Mutating a minibinder against a single-stranded DNA-binding protein

The target is single-stranded DNA-binding protein from Alphaproteobacteria.

Target sequence: MSQSVNRAIVIGHLGRDPELAARREGEGKIASFGVATSETWTDRASGERREKTQWHRVVSFNDHLSAVIERRCQKGTLVYVEGHLETRKWTDQQGQDRYVTEIIIDRFDGNLKVLANGRSTGDGRFDEERPSRSAAQRPVPAATSNAQDVDDEIPF

Starting binder, 67 residues: SGPLTPAERAEVIRRMTALSAEEERLHAEYERRFDAGEDTAAIADEIDELMVYFYLKMRRYFDLLRQ

Backbone model:
Amino acid sequence: MSQSVNRAIVIGHLGRDPELAARREGEGKIASFGVATSETWTDRASGERREKTQWHRVVSFNDHLSAVIERRCQKGTLVYVEGHLETRKWTDQQGQDRYVTEIIIDRFDGNLKVLANGRSTGDGRFDEERPSRSAAQRPVPAATSNAQDVDDEIPF
Amino acid sequence: SGPLTPAERAEVIRRMTALSAEEERLHAEYERRFDAGEDTAAIADEIDELMVYFYLKMRRYFDLLRQ
Repeated sequence: MSQSVNRAIVIGHLGRDPELAARREGEGKIASFGVATSETWTDRASGERREKTQWHRVVSFNDHLSAVIERRCQKGTLVYVEGHLETRKWTDQQGQDRYVTEIIIDRFDGNLKVLANGRSTGDGRFDEERPSRSAAQRPVPAATSNAQDVDDEIPF
Repeated sequence: SGPLTPAERAEVIRRMTALSAEEERLHAEYERRFDAGEDTAAIADEIDELMVYFYLKMRRYFDLLRQ
């Protein structure tokens, strides 16, 4: 009866606009997106700047947060994500087991906070630096590329 | 609709396998370029794009296989 903890926290940027999928009519939406986290350093031997990126798969089943994601998140948005890890297993064509791991924001557990939007960061709060001037940088209403792709072939 | 036929199930697994292979290829290429000190921006952009649709497709496929 020991309790355990399953919690994952990442802060990073969206590399693309989120994808939303409708649930049942009136039930809100499932939001799916990737979060990129990067470490940067200066290589002491060469003096060059280095950067390494990791990608994290996030899915929100929280109707309220999915609505926030739809309205406020886009390519370049900096987010705080808190959820739990889930791993799904499947068997490929060669009979090998494969695994997919996601960070899940549950209906009643987990969180997401928008920390900055696009390139116009900190403007309304404590910026002084980046004088964003305009709606010219407004978020592209992001039909993800998938808005034009059919669901890659005939749906089953 | 109804449960998948064996042929449809095999096709779903083929698509999952192909998608997984593409993801592995992209990440392997990222690591190769990173280790070689090459520019990684273009391959990172491809990975960013994959992250958008990978999960919805994989989740859709998982749902189909559970029928």

Every structure and outcome here comes from comparing computed models, and none is measured.

Q: Would the binder variant p.Glu8Asn/p.Glu23Lys/p.Phe62Met be a stronger or a weaker candidate?

A: Far weaker, the prediction suggests, with no reliable bound position. In the parent, the best design so far, Glu23 forms a salt bridge with the target's Arg57, which lysine would probably repel. Phe62 rests against the target's Arg88 and Trp90, while Glu8 only grazes its Phe156. No single mutation can be blamed.

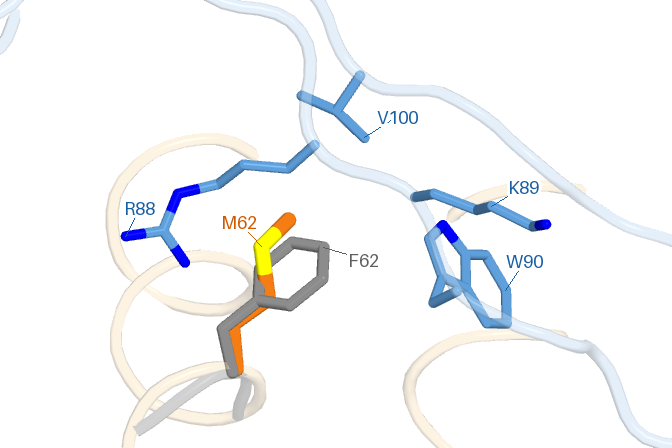
p.Phe62Met, overlaid on the parent's pose, near target Arg88 and Trp90, with the old side chain gray, the new one orange and target residues blue. Only one of the repeated predictions is pictured each time, with dashes for its possible hydrogen bonds; some don't hold up in repeat predictions, and the text doesn't count them.

Q: Does predicted binding rise after p.Met16Gln/p.Phe34Arg?

A: No, it falls sharply, and the binder cannot be placed with confidence. Both mutations make hydrophobic contact residues in helix 1 polar. Met16 lies against the target's Trp90, and Phe34 against its Trp41, Arg50 and Lys52, a basic patch that may resist another positive charge.

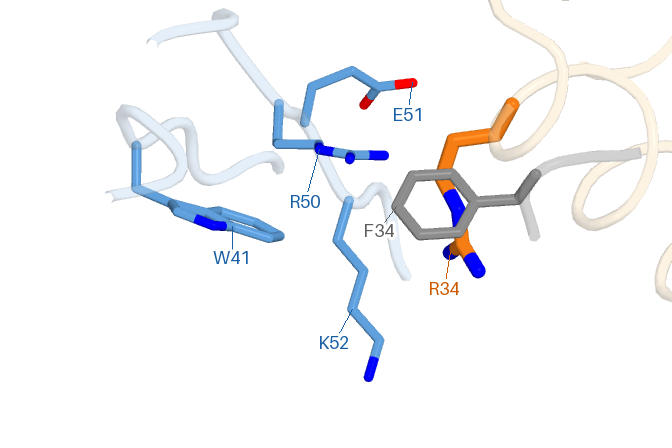
p.Phe34Arg beside target Trp41, Arg50 and Lys52.

Q: Suppose p.Arg59Lys/p.Tyr61Phe/p.Phe62Trp were introduced. What would happen to binding?

A: It would probably weaken greatly, as no dependable complex emerges. These helix 2 changes look conservative, and Tyr61 hardly reaches the target's Asp152. But lysine may not reproduce Arg59's salt bridge with the target's Glu102, and tryptophan may be too bulky beside the target's Arg88 and Trp90.

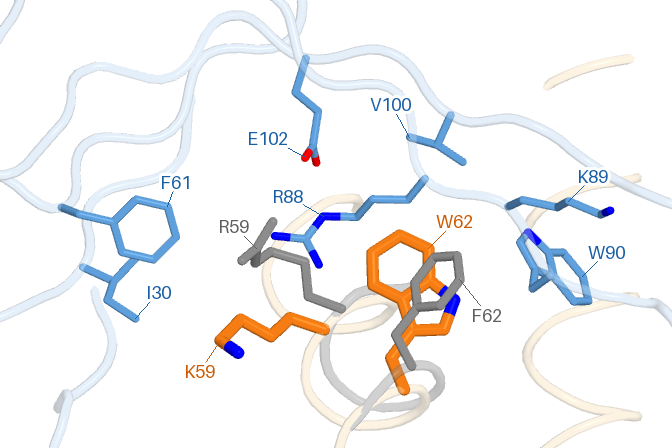
p.Phe62Trp and p.Arg59Lys near target Phe61, Arg88, Trp90 and Glu102.

Q: Does p.Glu11Leu/p.Tyr30Arg leave predicted binding unchanged?

A: No, it goes far down, and the pose becomes uncertain. Glu11 has no lasting target contact, so suspicion falls on Tyr30 in helix 1. It leans on the target's Lys52 and Trp55 and hydrogen-bonds to the backbone of its Thr53, a combination that flexible, charged arginine may struggle to copy.

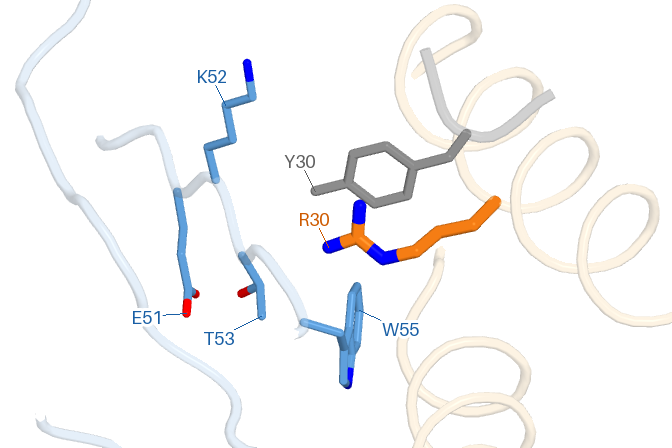
p.Tyr30Arg beside target Lys52, Thr53 and Trp55.

Q: Does p.Ile13Glu/p.Tyr55Pro affect how the binder binds?

A: It seems to: predicted binding improves. Ile13 touched the target's Asp92 and Gln93, whereas glutamate just brushes Gln93. In helix 2, Pro55 keeps tyrosine's contact with the target's Arg57 and adds its Val59. The binder's Ala10, Arg15 and Val52 gain hydrogen bonds, while Thr17 loses one. Proline usually strains a helix, but its compact ring may let this one sit closer to the target's strands. Both mutations carry forward into the new parent.

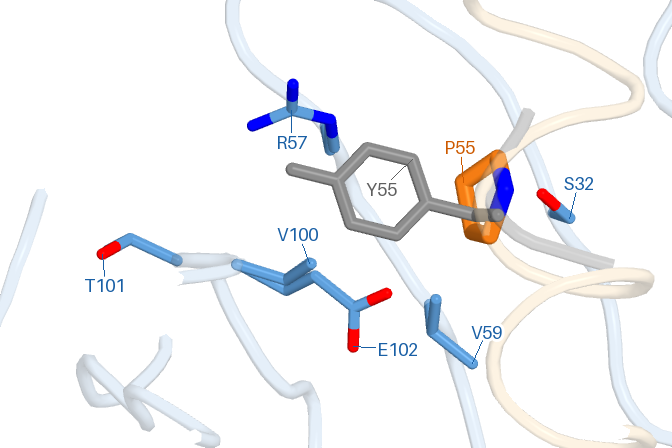
p.Tyr55Pro near target Ser32, Arg57 and Val59.

Q: How does p.Tyr30Phe/p.Pro55Arg bind compared with the parent?

A: Far more weakly, by prediction, with no trustworthy pose. Phenylalanine lacks the hydroxyl with which Tyr30 can bond to the backbone of the target's Thr53. Arginine at 55 brings a long, positive side chain next to the target's own Arg57. Either could account for the loss.

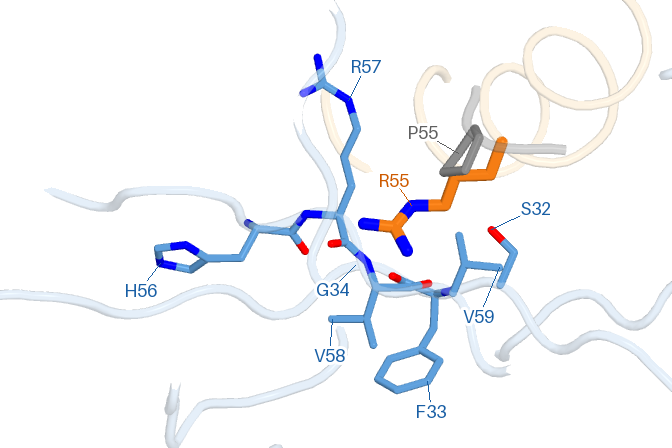
p.Pro55Arg, overlaid on the parent's pose, near target Arg57 and Val59.

Q: Would p.Glu13Leu/p.Tyr30Glu/p.Glu49Tyr be a stronger or a weaker candidate?

A: Much weaker, it seems, as the model finds no convincing fit. Glu13 contributes little direct contact, but replacing Glu49 removes an acid beside the target's Arg16, and glutamate at 30 leaves no ring against the target's Trp55. Each Tyr30 replacement has lost the pose, though always alongside other mutations.

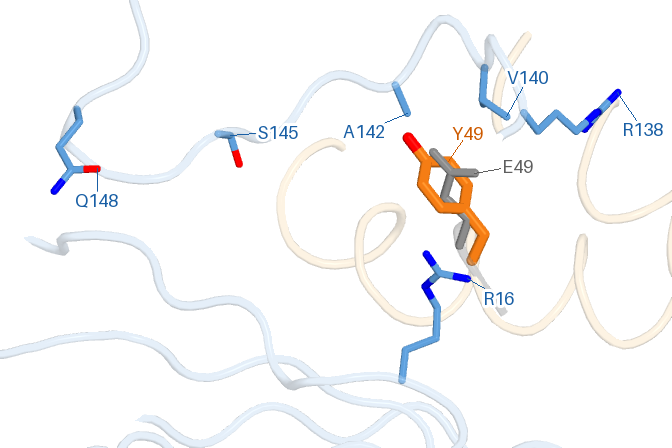
p.Glu49Tyr near target Arg16 and Ser145.

Q: Does predicted binding rise after p.Arg15Asn/p.Ser20Tyr?

A: No, it stays about flat. In helix 1, Asn15 gives up arginine's contacts with the target's Glu153 and Ile154, including a hydrogen bond. Tyr20 keeps serine's contact with the target's Trp90 and extends to its Arg98 and Tyr99. Gain and loss may cancel, and the parent is kept.

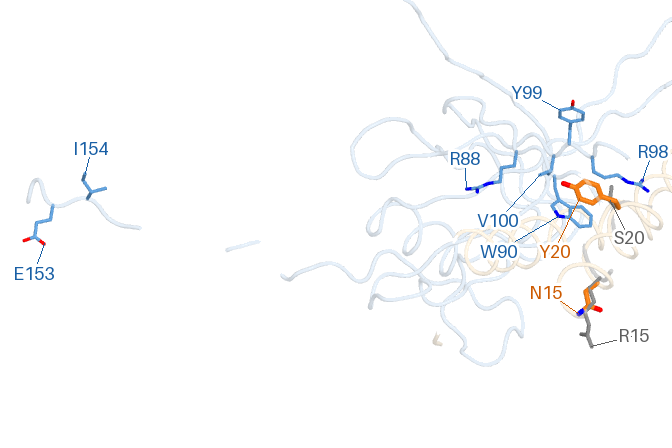
p.Ser20Tyr and p.Arg15Asn with target Trp90, Arg98, Tyr99, Glu153 and Ile154.

Q: What would happen to binding with p.Glu23His/p.Ala41Gly/p.Met51Glu?

A: It would probably weaken drastically, with no credible bound arrangement. Histidine cannot supply Glu23's negative charge to the target's Arg57. Glutamate at 51 puts a charge where methionine nestles against the target's Trp55, His56 and Arg57. Ala41 makes no steady contact, though glycine could loosen helix 2.

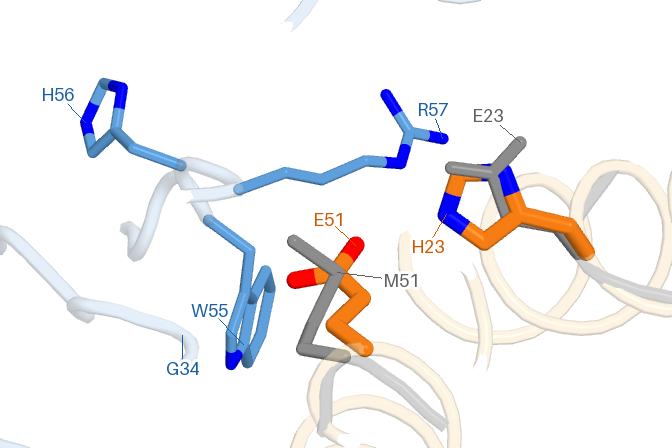
p.Met51Glu and p.Glu23His, overlaid on the parent's pose, near target Trp55, His56 and Arg57.

Q: Does p.Glu8Asn/p.Phe54Ile leave predicted binding unchanged?

A: No, it goes down. Phe54 in helix 2 reaches the target's Arg57 and Val100, but the shorter isoleucine holds neither. Residue 8 moves from the target's Phe156 to its Pro155. The pose shifts, costing the binder's Ala10 and Arg15 their hydrogen bonds, although Thr17 regains one.

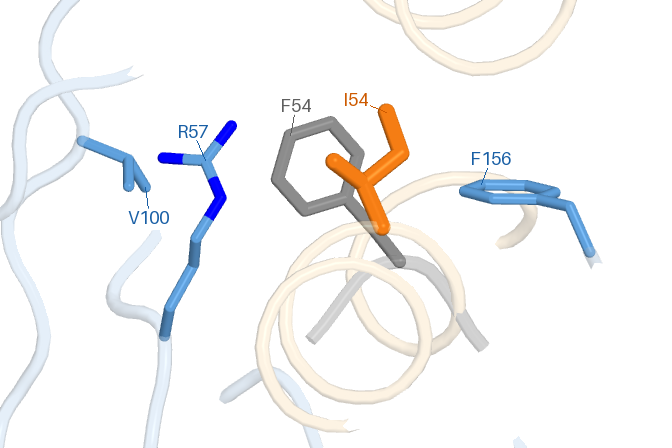
p.Phe54Ile with target Arg57, Val100 and Phe156.

Q: Does p.Asp45Leu/p.Phe54Thr/p.Arg59Met affect binding?

A: It seems to: predicted binding weakens. Leu45 loses aspartate's salt bridge and hydrogen bond with the target's Arg16. Thr54 hydrogen-bonds to the target's Arg57 but no longer reaches its Val100. Met59 meets the target's Ile30 and Phe61, shedding both a nearby like charge, Arg88, and the bridge to Glu102. The lost charge pairs and aromatic ring plausibly outweigh the gains.

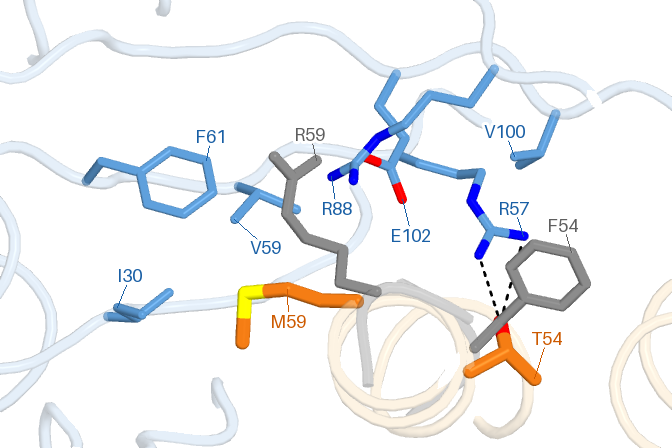
p.Arg59Met and p.Phe54Thr near target Ile30, Arg57, Phe61, Val100 and Glu102.

Q: How does p.Ser20Leu/p.Lys57Arg/p.Arg59His bind compared with the parent?

A: It is predicted to bind more tightly. Leu20 spans the target's Trp90 and Arg98, offering more hydrophobic surface than serine. The binder's Arg57 makes fuller contact with the target's Val150 than lysine did. His59 stays against the target's Phe61 and gives up the Glu102 salt bridge, but probably eases repulsion from the target's Arg88. The binder's Thr17 also gains a hydrogen bond to target Trp90. The three share the credit and enter the new parent.

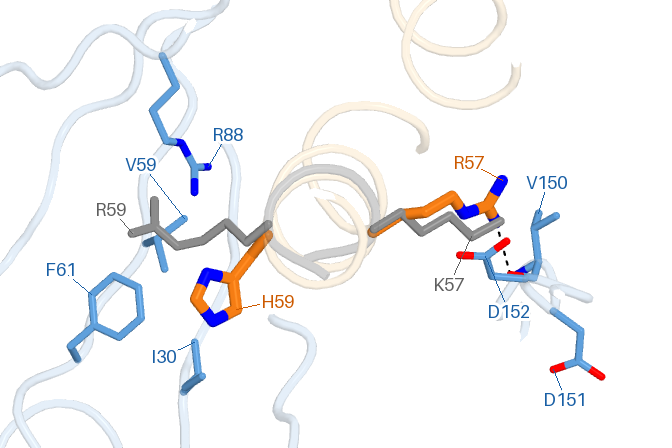
p.Arg59His and p.Lys57Arg near target Phe61, Arg88 and Val150.

Q: Would p.Arg14Tyr/p.Leu20Met/p.Phe62Ser be a stronger or a weaker candidate?

A: Far weaker, according to the model. Tyr14 loses arginine's contact with the target's Gln93, while Met20 keeps leucine's partners and adds the target's Val100. The likeliest cost is at 62, where a ring lying across the target's Arg88, Lys89 and Trp90 gives way to a small side chain that only hydrogen-bonds to Arg88.

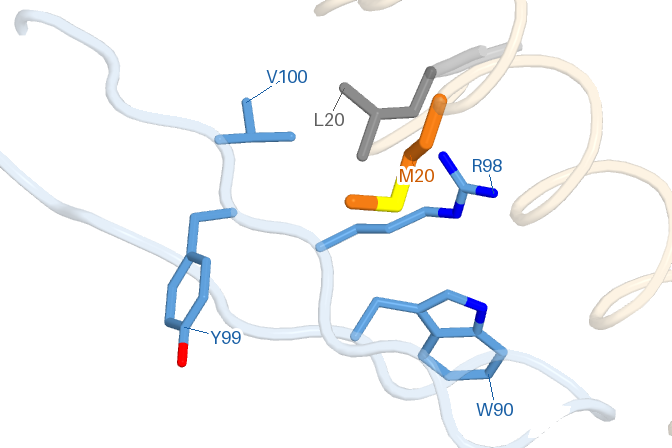
p.Leu20Met beside target Trp90, Arg98 and Val100.

Q: Does predicted binding rise after p.Thr17Tyr/p.Phe34Gly?

A: No, it falls steeply. Tyr17 still touches the target's Asp92 but loses threonine's hydrogen bond to its Trp90. Gly34 holds none of phenylalanine's contacts with the target's Trp41, Arg50 and Lys52, and may also destabilize the end of helix 1.

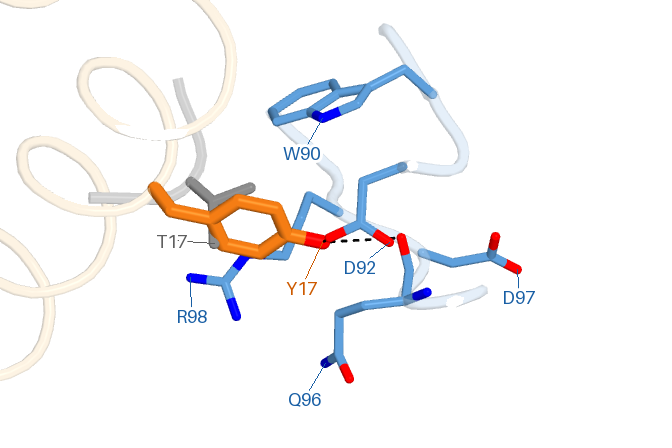
p.Thr17Tyr near target Trp90 and Asp92.

Q: Suppose p.Asp48Gly/p.Val52Lys/p.Arg57Leu were introduced. What would happen to binding?

A: It would probably weaken severely, and no pose can be trusted. All three sit in helix 2. Glycine removes the side chain with which Asp48 hydrogen-bonds to the target's Trp55, and lysine at 52 brings positive charge near the target's Arg16. Leucine at 57 may also alter the contact with the target's Val150.

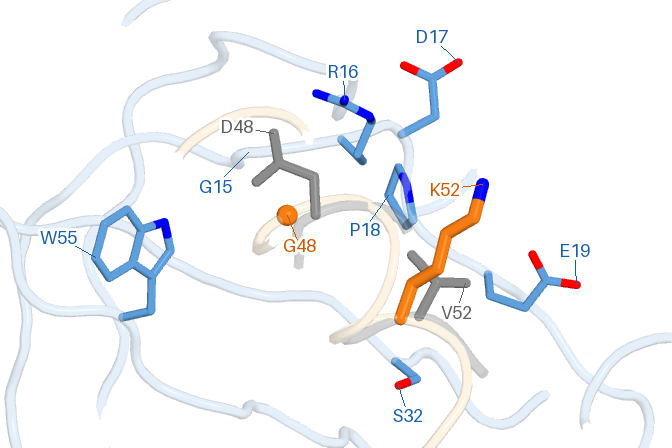
p.Val52Lys and p.Asp48Gly near target Arg16, Glu19, Ser32 and Trp55.

Q: Does p.Glu8Met/p.Phe34Trp/p.Phe62Met leave predicted binding unchanged?

A: No, it drops a long way. Met8 retains the contact with the target's Phe156, and Trp34 keeps phenylalanine's contacts while adding a hydrogen bond to the backbone of the target's Glu51. Met62, however, holds only the target's Arg88, losing Lys89 and Trp90. That is the visible deficit, and it fits the poor showing of the other Phe62 replacements.

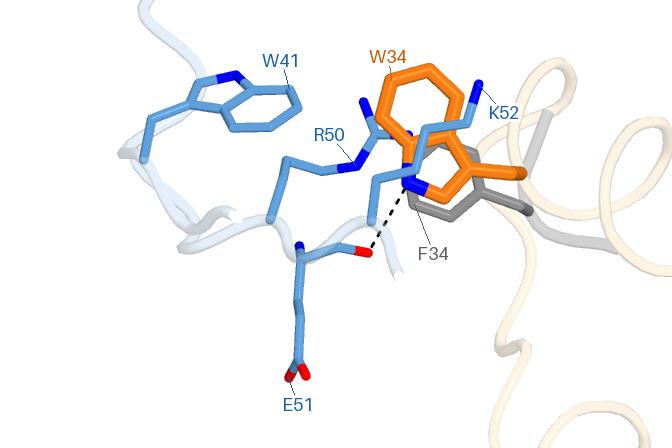
p.Phe34Trp with target Trp41, Arg50, Glu51 and Lys52.

Q: Does p.Thr5Ser/p.His27Met/p.Phe34Leu affect binding?

A: It seems to: predicted binding improves. Loop residue 5 has no steady target contact either way. Met27 in helix 1 settles against the target's Trp55, which histidine only skimmed, and its flexible hydrophobic chain should suit that ring. Leu34 gives up the target's Trp41 but keeps the Lys52 contact and the backbone hydrogen bond to Arg50, so an aromatic ring appears dispensable here. No mutation is tested alone, and all three carry forward.

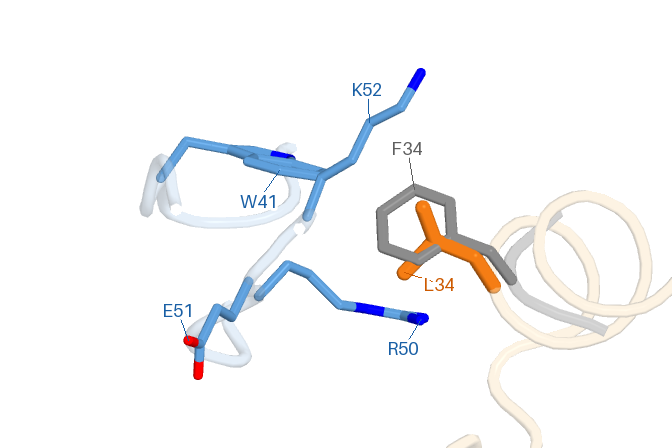
p.Phe34Leu near target Trp41, Arg50 and Lys52.

Q: How does p.Glu8Ile/p.Tyr53Arg bind compared with the parent?

A: Far more weakly, the model predicts. Ile8 loses glutamate's contact with the target's terminal Phe156, as do the binder's Leu4, Glu11 and Val12. Arg53 in helix 2 just reaches the target's Glu19, where tyrosine had no steady partner. Releasing the target's tail may matter more than the salt bridges gained elsewhere.

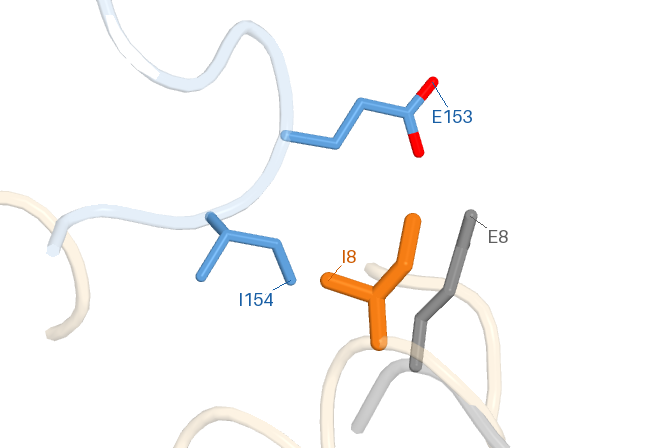
p.Glu8Ile, with the parent overlaid on the new pose, near target Glu153 and Ile154.

Q: Would p.Glu22Ala/p.Glu24Asp/p.Met58Ile be a stronger or a weaker candidate?

A: Weaker, the prediction suggests. Residue 22 stays out of contact, and Asp24 gains a salt bridge with the target's Arg98. In helix 2, Ile58 keeps methionine's contact with the target's Val100 but loses its Trp90, probably for want of reach. The parent stays.

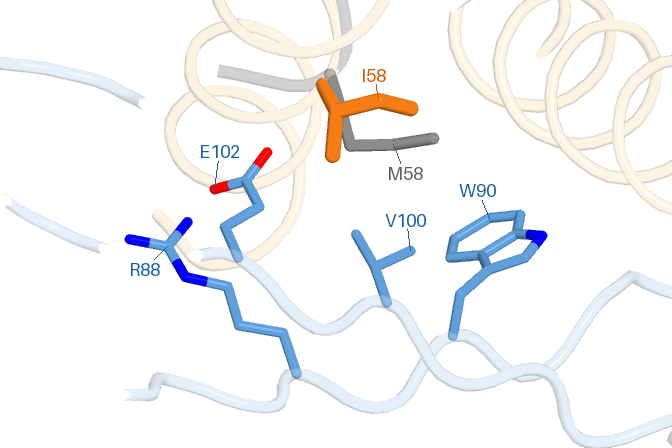
p.Met58Ile near target Trp90 and Val100.

The best design overall is p.Thr5Ser/p.Ile13Glu/p.Ser20Leu/p.His27Met/p.Phe34Leu/p.Tyr55Pro/p.Lys57Arg/p.Arg59His, predicted to bind far better than the start, with a confidently modelled interface.

Final sequence: SGPLSPAERAEVERRMTALLAEEERLMAEYERRLDAGEDTAAIADEIDELMVYFPLRMHRYFDLLRQ

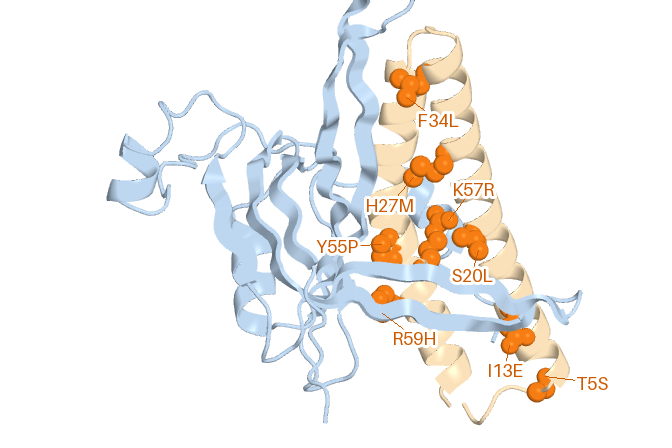
The final complex, with the target pale blue, the binder pale orange and side chains that differ from the start as orange spheres.

The predictions favor a binder that covers two of the target's tryptophans with mostly hydrophobic side chains. Binder Met16, Leu20, Met58 and Phe62 surround target Trp90, and Thr17 hydrogen-bonds to it. Binder Met27, Tyr30, Ile47 and Met51 meet target Trp55, with Asp48 supplying a hydrogen bond. Between them, the models favor aromatic Phe54 and compact Pro55 against target Arg57.

They also favor acids opposite the target's basic residues: binder Glu23 with Arg57, Glu31 with Lys52, and Asp45 with Arg16. Leucine serves at binder position 34, and histidine at 59, where the final model shows hydrogen bonds to target Arg88 and Glu102. Binder Leu4, Glu8, Glu11 and Val12 hold target Phe156.

Every variant combines mutations, so the warnings are inferences. The predictions disfavor replacing binder Tyr30, Phe54 or Phe62, putting glycine at contact positions, adding positive charge at 23, 34, 52 or 55, and giving up contact with the target's Trp90 or its tail.